# Nanobody design against a Cyanophyceae ABC-type exporter

The target is an ABC-type bacteriocin/lantibiotic exporter from Cyanophyceae, or possibly one domain of it.

Target sequence: MHPAWAGAGGNWPAIDEVADARVVRQESEFSCAAACAEMLLQERGIDVTQAIIEQVTGVPIAPGMLASALNQFDPDTSGQWKGGFLDLPRATEWQVVEILNNTGLWAAVFWEVGARIGHMVIVEGLDRRGYILILDPWEGTRYRMKKEDFLQYWNLTGVYWSLG

Starting nanobody, numbered sequentially like the target: QVQLVESGGGSVQPGESLRLSCQASGRNSRLLPMAWYRQAPGKQRELVARIYLLGSTHYGDSAWGRFTISRDNTRNTVYLQMTSLNVEDTAVYYCNGIRAGEDNEMIFFEYWGRGTQVTVSS

Backbone model:
Amino acid sequence: MHPAWAGAGGNWPAIDEVADARVVRQESEFSCAAACAEMLLQERGIDVTQAIIEQVTGVPIAPGMLASALNQFDPDTSGQWKGGFLDLPRATEWQVVEILNNTGLWAAVFWEVGARIGHMVIVEGLDRRGYILILDPWEGTRYRMKKEDFLQYWNLTGVYWSLG
Amino acid sequence: QVQLVESGGGSVQPGESLRLSCQASGRNSRLLPMAWYRQAPGKQRELVARIYLLGSTHYGDSAWGRFTISRDNTRNTVYLQMTSLNVEDTAVYYCNGIRAGEDNEMIFFEYWGRGTQVTVSS
Repeated sequence: MHPAWAGAGGNWPAIDEVADARVVRQESEFSCAAACAEMLLQERGIDVTQAIIEQVTGVPIAPGMLASALNQFDPDTSGQWKGGFLDLPRATEWQVVEILNNTGLWAAVFWEVGARIGHMVIVEGLDRRGYILILDPWEGTRYRMKKEDFLQYWNLTGVYWSLG
Repeated sequence: QVQLVESGGGSVQPGESLRLSCQASGRNSRLLPMAWYRQAPGKQRELVARIYLLGSTHYGDSAWGRFTISRDNTRNTVYLQMTSLNVEDTAVYYCNGIRAGEDNEMIFFEYWGRGTQVTVSS
């Protein structure tokens, strides 16, 4: 069970949750975004810790500020990290997920009733059943979520790589 | 700062239809998900339907097949079209919405309307 009231992990239905050493564990209750940024950069071969990211951004980190920090550390000029609301014309929330899954790893902000601060996780795509694959920095775990559960807790905000 | 105002409630006979409206007003009134809940006398409040900013929907068990939620983002308004109403649909219907902070989208605010009465009686 995850506390939901301080930006920590939540009580959303997680299927087959297991510890995974590849998942960066957040160092404090407010560090979920910085840990996610560390994972995003690691996937691109860039070794920057969540502590260094927090020195640039503070905590809790707005998705737009996180994207700005990612762009400072990521030398790739073929695109840029973007963060904030995902307001795509004529796409439903699930269609946005499908688009983002084609960009590589991306970060989603979850929210649940009673929380003032959301929780950021990494989306790794879908499994064969269409379940969403999550890397969660709260306790350094990976798990799956059904589409309906993901959409219930995902608040249309995130961070992703945009070619450009 | 955000106000949710429901309208369209009233008294109808079984089998009839009603359309509820909920308009969000106030500074930063664009709400990510909006939802209808209802509460009948002596019962707990239950989700009827939710619609997300980009049009995805979710329906509670009581609404399946009979109710349709929709939204007009240019008017910041959500609608609940209710058809084939029966006595068990008698309740106060509440509009709900969630707004993310403009400066930090990791911070959220939840809003409720005052409710609108729907009465189905034979």

Every structure and binding outcome here comes from computation rather than experiment.

Variant 1. Combining p.Arg50Gln, p.Tyr52Lys and p.Leu53Trp in CDR2 far outperforms the starting design in silico. Lys52 keeps tyrosine's hydrogen bond to the target's Leu151 backbone and adds others to its Gln152 backbone and Asn155, as suits a flexible amine. Trp53 retains leucine's contacts with target Glu93 and Leu156 and also reaches the aromatic Phe85. Gln50, like arginine, only grazes target Gln152. No mutation can be credited alone, and all three enter the reference, the design on which subsequent variants are built.

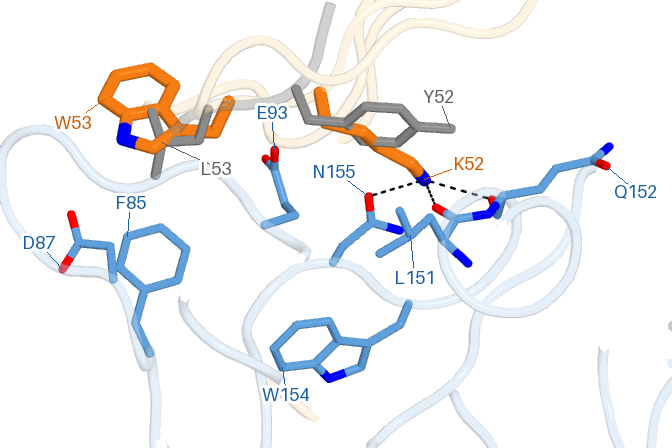
Binder mutations p.Tyr52Lys and p.Leu53Trp, with old side chains gray, new ones orange, and target residues including Phe85, Gln152 and Asn155 blue. In every panel, a dashed line is a polar contact in that particular model; the text follows the consensus of the predictions, so the two can differ.

Variant 2. Together, p.Leu54Ile, p.Asn104Ser and p.Ile107Phe are predicted to impair binding severely. In the reference, Leu54 lies against target Asp87, Thr92, Glu93 and Leu156, Asn104 hydrogen-bonds to the target's Pro60 backbone, and Ile107 is peripheral. The variant cannot be placed reliably, so no new contacts are available to explain the loss.

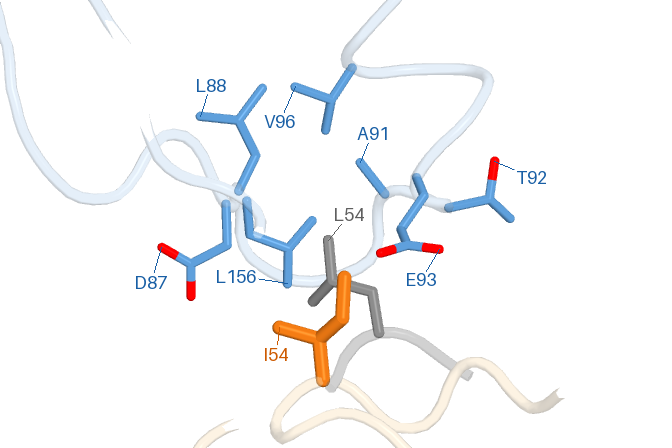
The p.Leu54Ile site beside target Thr92, Glu93 and Leu156.

Variant 3. With p.Gln50His, the design is far inferior by the score. Histidine meets target Gln152 more fully than glutamine does, but binder Lys52 loses its hold on that residue while gaining a salt bridge to target Glu93. Binder Leu54 also loses its backbone hydrogen bond to Glu93. The ring may unsettle the neighboring CDR2 contacts.

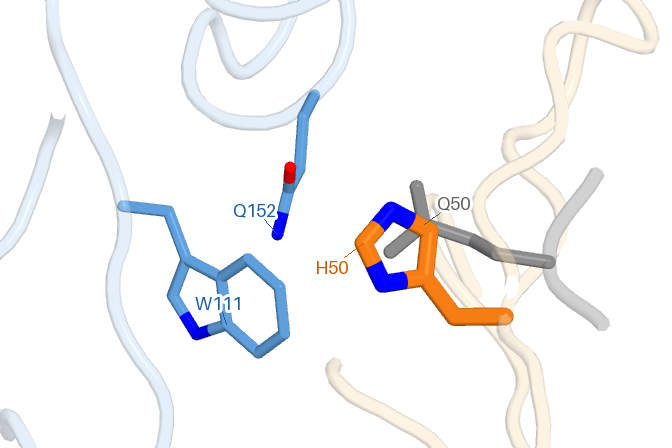
The p.Gln50His site with target Trp111 and Gln152.

Variant 4. The set p.Lys52Arg, p.Leu54Trp and p.Ile98Met is computed to be strongly unfavorable. It enlarges two side chains beside target Glu93 and alters a contact with target Trp111. Crowding is plausible, but the model yields no dependable arrangement in which to check it.

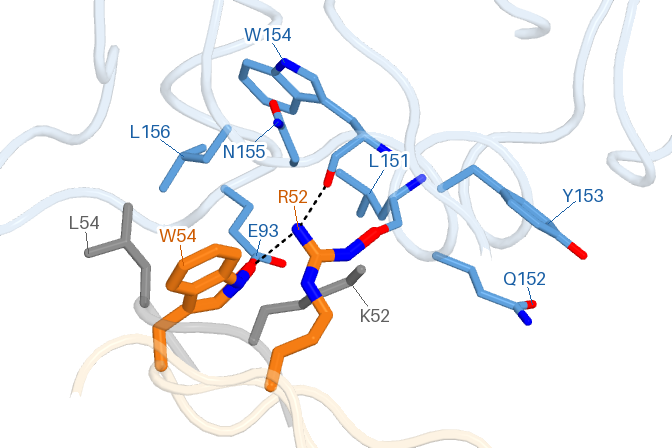
Mutations p.Lys52Arg and p.Leu54Trp near target Glu93, Gln152 and Leu156.

Variant 5. In CDR1, p.Leu32Trp greatly underperforms the reference in silico. Leucine touches both Phe85 and Asn155 of the target, whereas tryptophan keeps only Phe85. Farther away, binder Met106 leaves target Pro63, and binder Glu110 loses its hydrogen bond to the target's Gly114 backbone. The bulky indole may shift how the nanobody sits.

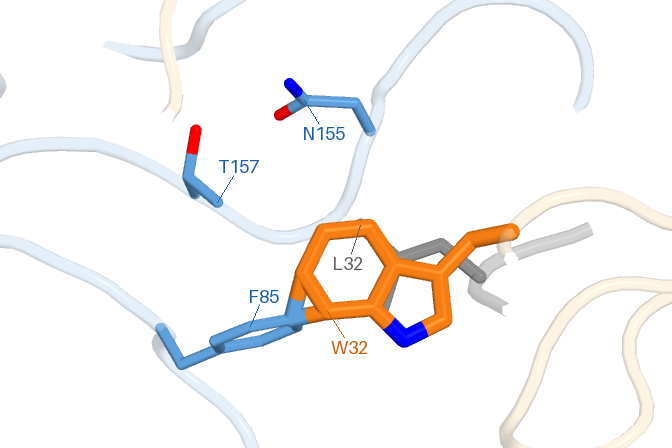
The p.Leu32Trp site with target Phe85, Asn155 and Thr157.

Variant 6. On its own, p.Ile98Met in CDR3 is predicted to improve binding and joins the reference. Methionine preserves isoleucine's contact with target Trp111 and extends to Asn155, probably because its unbranched chain reaches farther. The gain comes despite binder Leu54 losing contact with target Asp87. In variant 4, the accompanying mutations evidently mask this benefit.

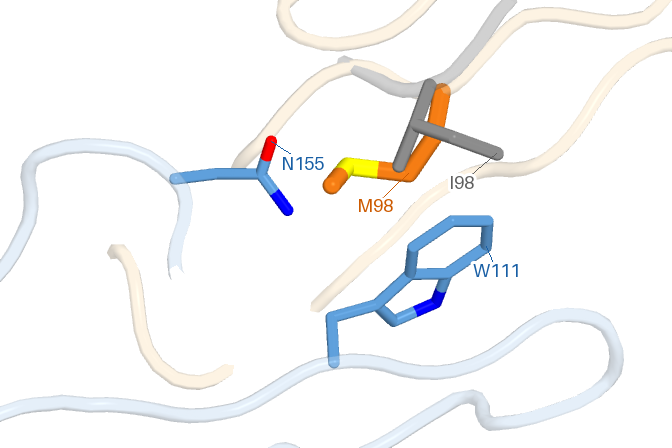
The p.Ile98Met site with target Trp111 and Asn155.

Variant 7. A design carrying p.Leu54Trp, p.His58Ser and p.Phe108Val is far inferior by the score. Trp54 keeps target Leu156 but gives up leucine's contacts with Ala91, Thr92 and Glu93. Ser58 scarcely reaches target Gln152, on which histidine rests. Val108 preserves the backbone hydrogen bond to target Arg116 but loses the phenyl ring's contacts with Val109 and Gly118. Poorer packing at any of these sites could contribute.

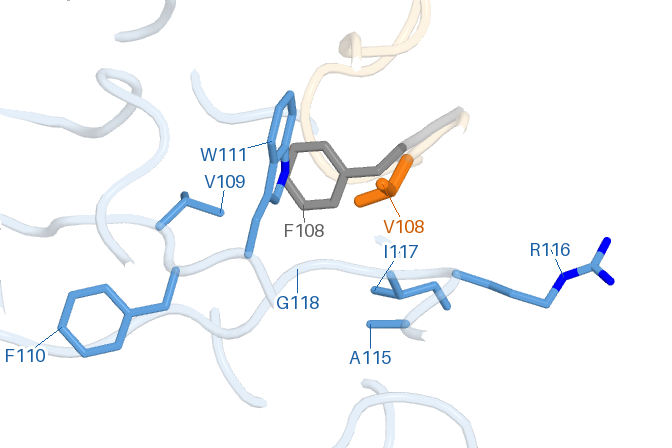
The p.Phe108Val site among target Val109, Trp111, Arg116 and Gly118.

Variant 8. Introducing p.Leu32His, p.Ile107Tyr and p.Phe108Leu is computed to be highly unfavorable. His32 adds a hydrogen bond to the target's Asn155 backbone, and Tyr107 settles against target Pro60 and Ile117, which isoleucine only brushes. Leu108, like valine before it, loses target Val109 and Gly118. The missing ring may outweigh the added contacts, though its effect is not isolated.

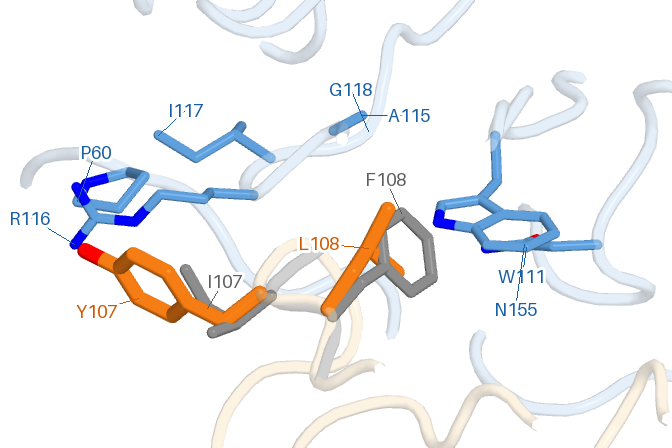
Mutations p.Phe108Leu and p.Ile107Tyr near target Pro60, Trp111 and Ile117.

Variant 9. The pair p.Trp53Asn and p.Glu110Trp underperforms in silico. The small, polar Asn53 makes no lasting contact, whereas tryptophan meets target Phe85, Glu93 and Leu156. Trp110 spreads along the target from Trp111 to Gly114 and exchanges a hydrogen bond to the Gly114 backbone for one to that of Ala115. This wider coverage may not repay the loss in CDR2.

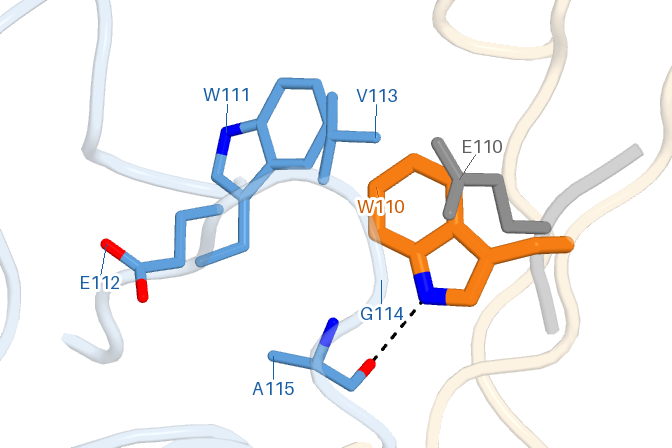
The p.Glu110Trp site along target Trp111 to Ala115.

Variant 10. Pairing p.Leu32Glu with p.Trp53Leu is predicted to impair binding. Glu32 trades leucine's contacts with target Phe85 and Asn155 for Leu156 and brings a negative charge near the target's Glu93. Leu53 holds none of tryptophan's contacts consistently. Charge repulsion and reduced hydrophobic burial are both plausible causes.

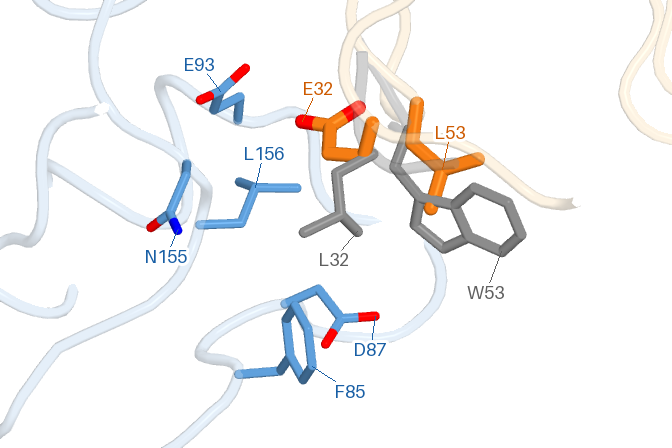
Mutations p.Leu32Glu and p.Trp53Leu near target Phe85, Glu93 and Leu156.

Variant 11. In CDR3, p.Glu105Asp is far inferior to the reference by the score. Glutamate spans target Pro63, Gly84 and Thr157, while aspartate, one methylene shorter, reaches only Pro63. Binder Leu32, Pro33 and Lys52 also lose contacts with target Asn155. Since the charge is unchanged, reach appears to matter.

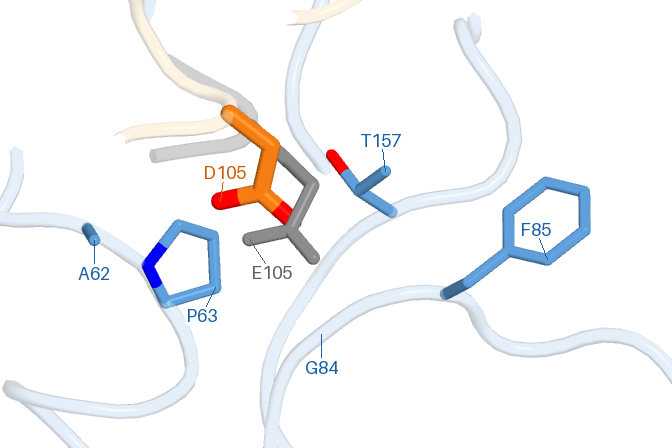
The p.Glu105Asp site with target Pro63, Gly84 and Thr157.

Variant 12. The combination of p.Pro33Ser and p.His58Tyr is superior by the score and becomes the reference. Ser33 only skims target Trp111 and Asn155, against which proline sits, and Tyr58 meets target Gln152 as histidine does. Binder Phe108 also loses some packing against target Arg116 and Ile117. These contacts do not explain the gain, and neither mutation is tested alone.

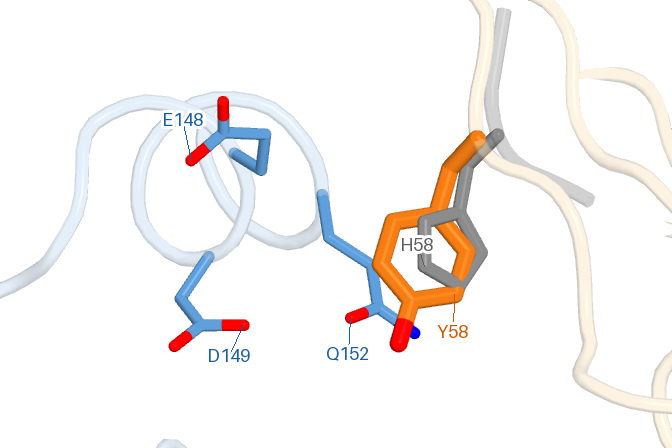
The p.His58Tyr site near target Glu148, Asp149 and Gln152.

Variant 13. Applying p.Trp53Ile, p.Tyr58Lys and p.Glu105Asp is computed to be strongly unfavorable. Ile53 touches target Phe85 but lacks tryptophan's Leu156 contact and backbone hydrogen bond to Glu93. Lys58 still lies against target Gln152. Asp105 again loses target Gly84 and Thr157, and variant 11 suggests that it accounts for at least part of the decline.

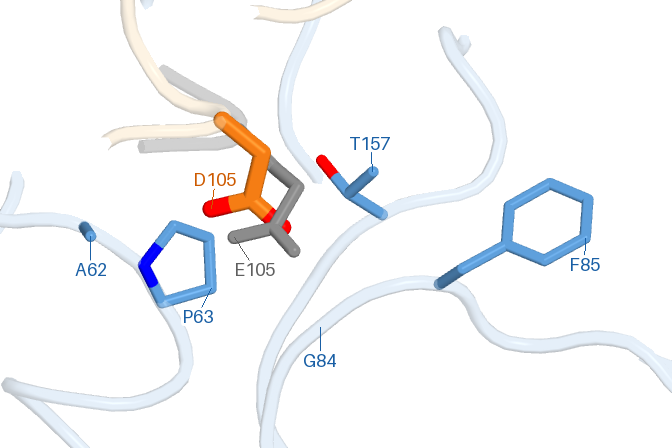
The p.Glu105Asp site among target Ala62, Pro63, Gly84 and Thr157.

Variant 14. With p.Trp53Lys and p.Glu105Ile, the nanobody underperforms by a wide margin in silico. Lys53 keeps tryptophan's contacts and adds a salt bridge to target Asp87, while Ile105 keeps glutamate's and adds target Phe85. Although binder Lys52 loses packing against target Gln152, the contacts offer little explanation for so large a drop. Reaching the same target residues is apparently not enough.

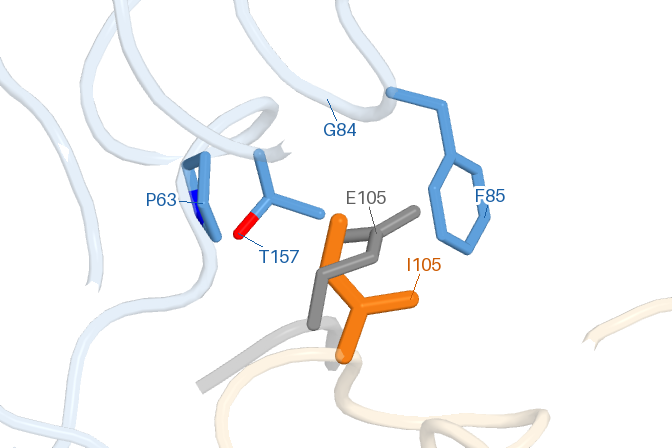
The p.Glu105Ile site with target Pro63, Gly84, Phe85 and Thr157.

Variant 15. The single mutation p.Glu105Ser is predicted to impair binding greatly. Serine loses target Gly84 and Thr157 and makes only glancing contact with Ala62 and Pro63. Binder Leu32, Lys52 and Met98 lose contacts with target Asn155, although binder Arg30 gains a salt bridge to target Asp87. As with aspartate, shortening this side chain seems to disturb the wider interface.

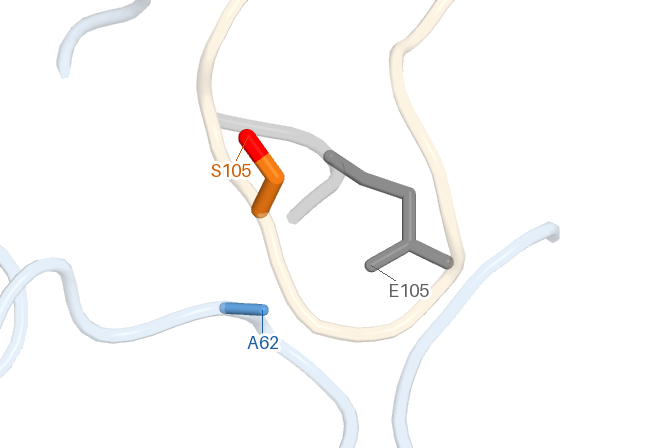
The p.Glu105Ser site near target Ala62, with the old binder superimposed on the new pose.

Variant 16. Together, p.Leu54Ile and p.Tyr58Thr are far inferior by the score. Ile54 gains target Asp87 but loses Ala91, Thr92 and the backbone hydrogen bond to Glu93. Thr58 keeps contact with target Gln152, which binder Lys52 releases. Isoleucine's branching near the backbone may fit less well than leucine's shape, but threonine could also contribute.

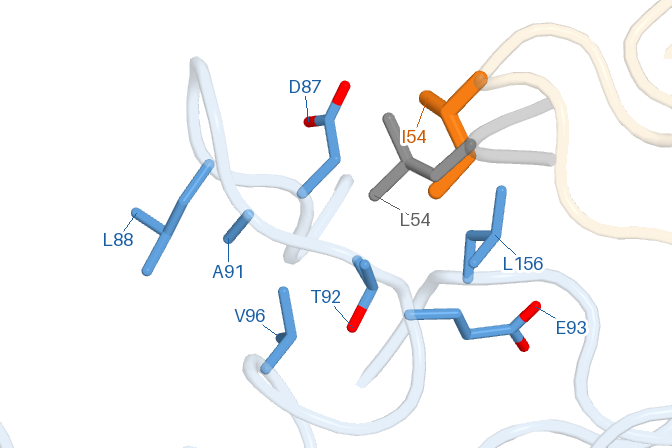
The p.Leu54Ile site among target Asp87, Ala91, Thr92 and Glu93.

Variant 17. The CDR3 pair p.Phe108Tyr and p.Glu110Val is computed to be very unfavorable. Tyr108 gains a hydrogen bond to target Asn155 but loses the nonpolar Val109. Val110 hardly meets target Trp111 and forfeits glutamate's Val113 contact and hydrogen bond to the Gly114 backbone. Either the added hydroxyl or the short, nonpolar valine could be responsible.

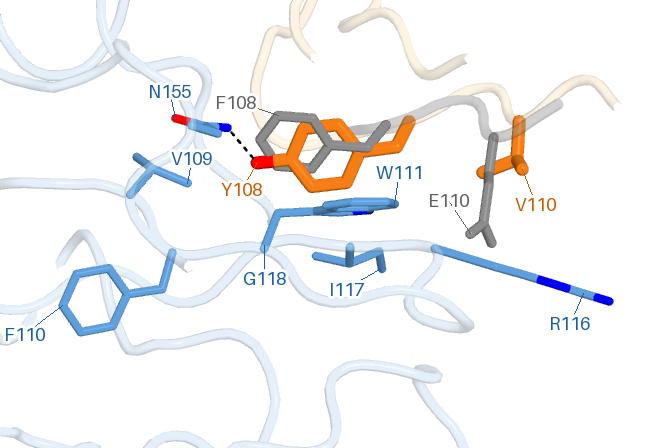
Mutations p.Phe108Tyr and p.Glu110Val near target Val109, Trp111 and Asn155.

Variant 18. A design with p.Lys52Arg and p.Met98Arg greatly underperforms in silico. Arg52 replaces lysine's hydrogen bonds to target Gln152 and Asn155 with one to the Trp154 backbone. Arg98 keeps target Trp111 but loses methionine's Asn155 contact. The broad guanidinium groups may fit poorly around that shared partner.

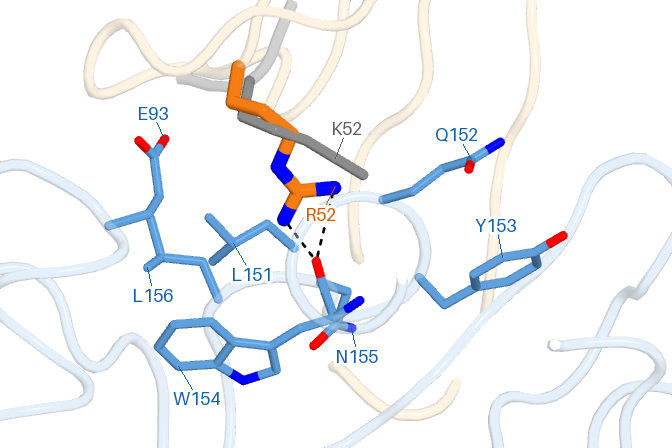
The p.Lys52Arg site beside target Glu93, Gln152, Trp154 and Asn155.

The best design overall is variant 12, which carries p.Pro33Ser, p.Arg50Gln, p.Tyr52Lys, p.Leu53Trp, p.His58Tyr and p.Ile98Met. It far outperforms the starting nanobody in silico, and its interface is modelled with confidence.

Final sequence: QVQLVESGGGSVQPGESLRLSCQASGRNSRLLSMAWYRQAPGKQRELVAQIKWLGSTYYGDSAWGRFTISRDNTRNTVYLQMTSLNVEDTAVYYCNGMRAGEDNEMIFFEYWGRGTQVTVSS

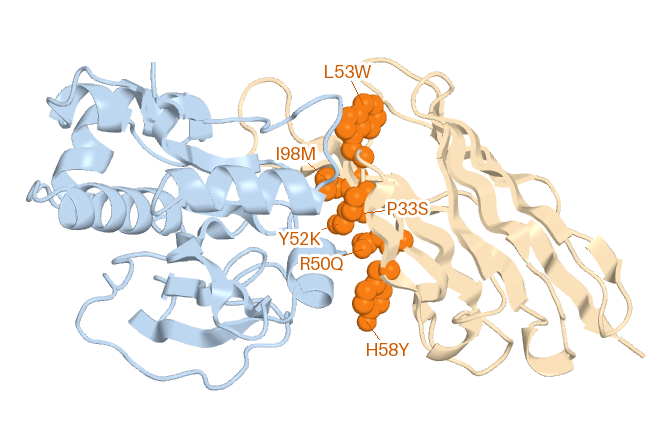
The final complex, with the target pale blue, the binder pale orange and side chains that differ from the start as orange spheres.

For this target, the predictions favor an interface carried mainly by CDR2 and CDR3. In CDR2, they favor a slender hydrogen-bond donor, Lys52, facing target Gln152 and Asn155, and the hydrophobic Trp53 and Leu54 against target Leu156. The backbones of binder Trp53, Leu54 and Ser56 hold target Glu93. Glutamine is preferred to histidine at binder position 50, while Tyr58 and CDR1's Ser33 are supported only as a pair. Also in CDR1, the medium-sized, nonpolar Leu32 suits the target's Phe85 and Asn155.

In CDR3, the predictions favor flexible Met98 against target Trp111 and Asn155, and full-length Glu105 across target Pro63, Gly84 and Thr157. Binder Met106 and Phe108 cover target Val109 and pair with the target backbone at Gly118 and Arg116, while binder Glu110 bonds to that of Gly114.

The clearest changes to avoid in the binder, each computed in isolation, are tryptophan at 32, histidine at 50 and shorter side chains at 105. Combined mutations also argue against an acid at 32, arginine at 52 and replacement of Trp53, Leu54, Phe108 or Glu110. Extra salt bridges to target Asp87 or Glu93 recur in inferior variants, so they are no guarantee of better predicted binding.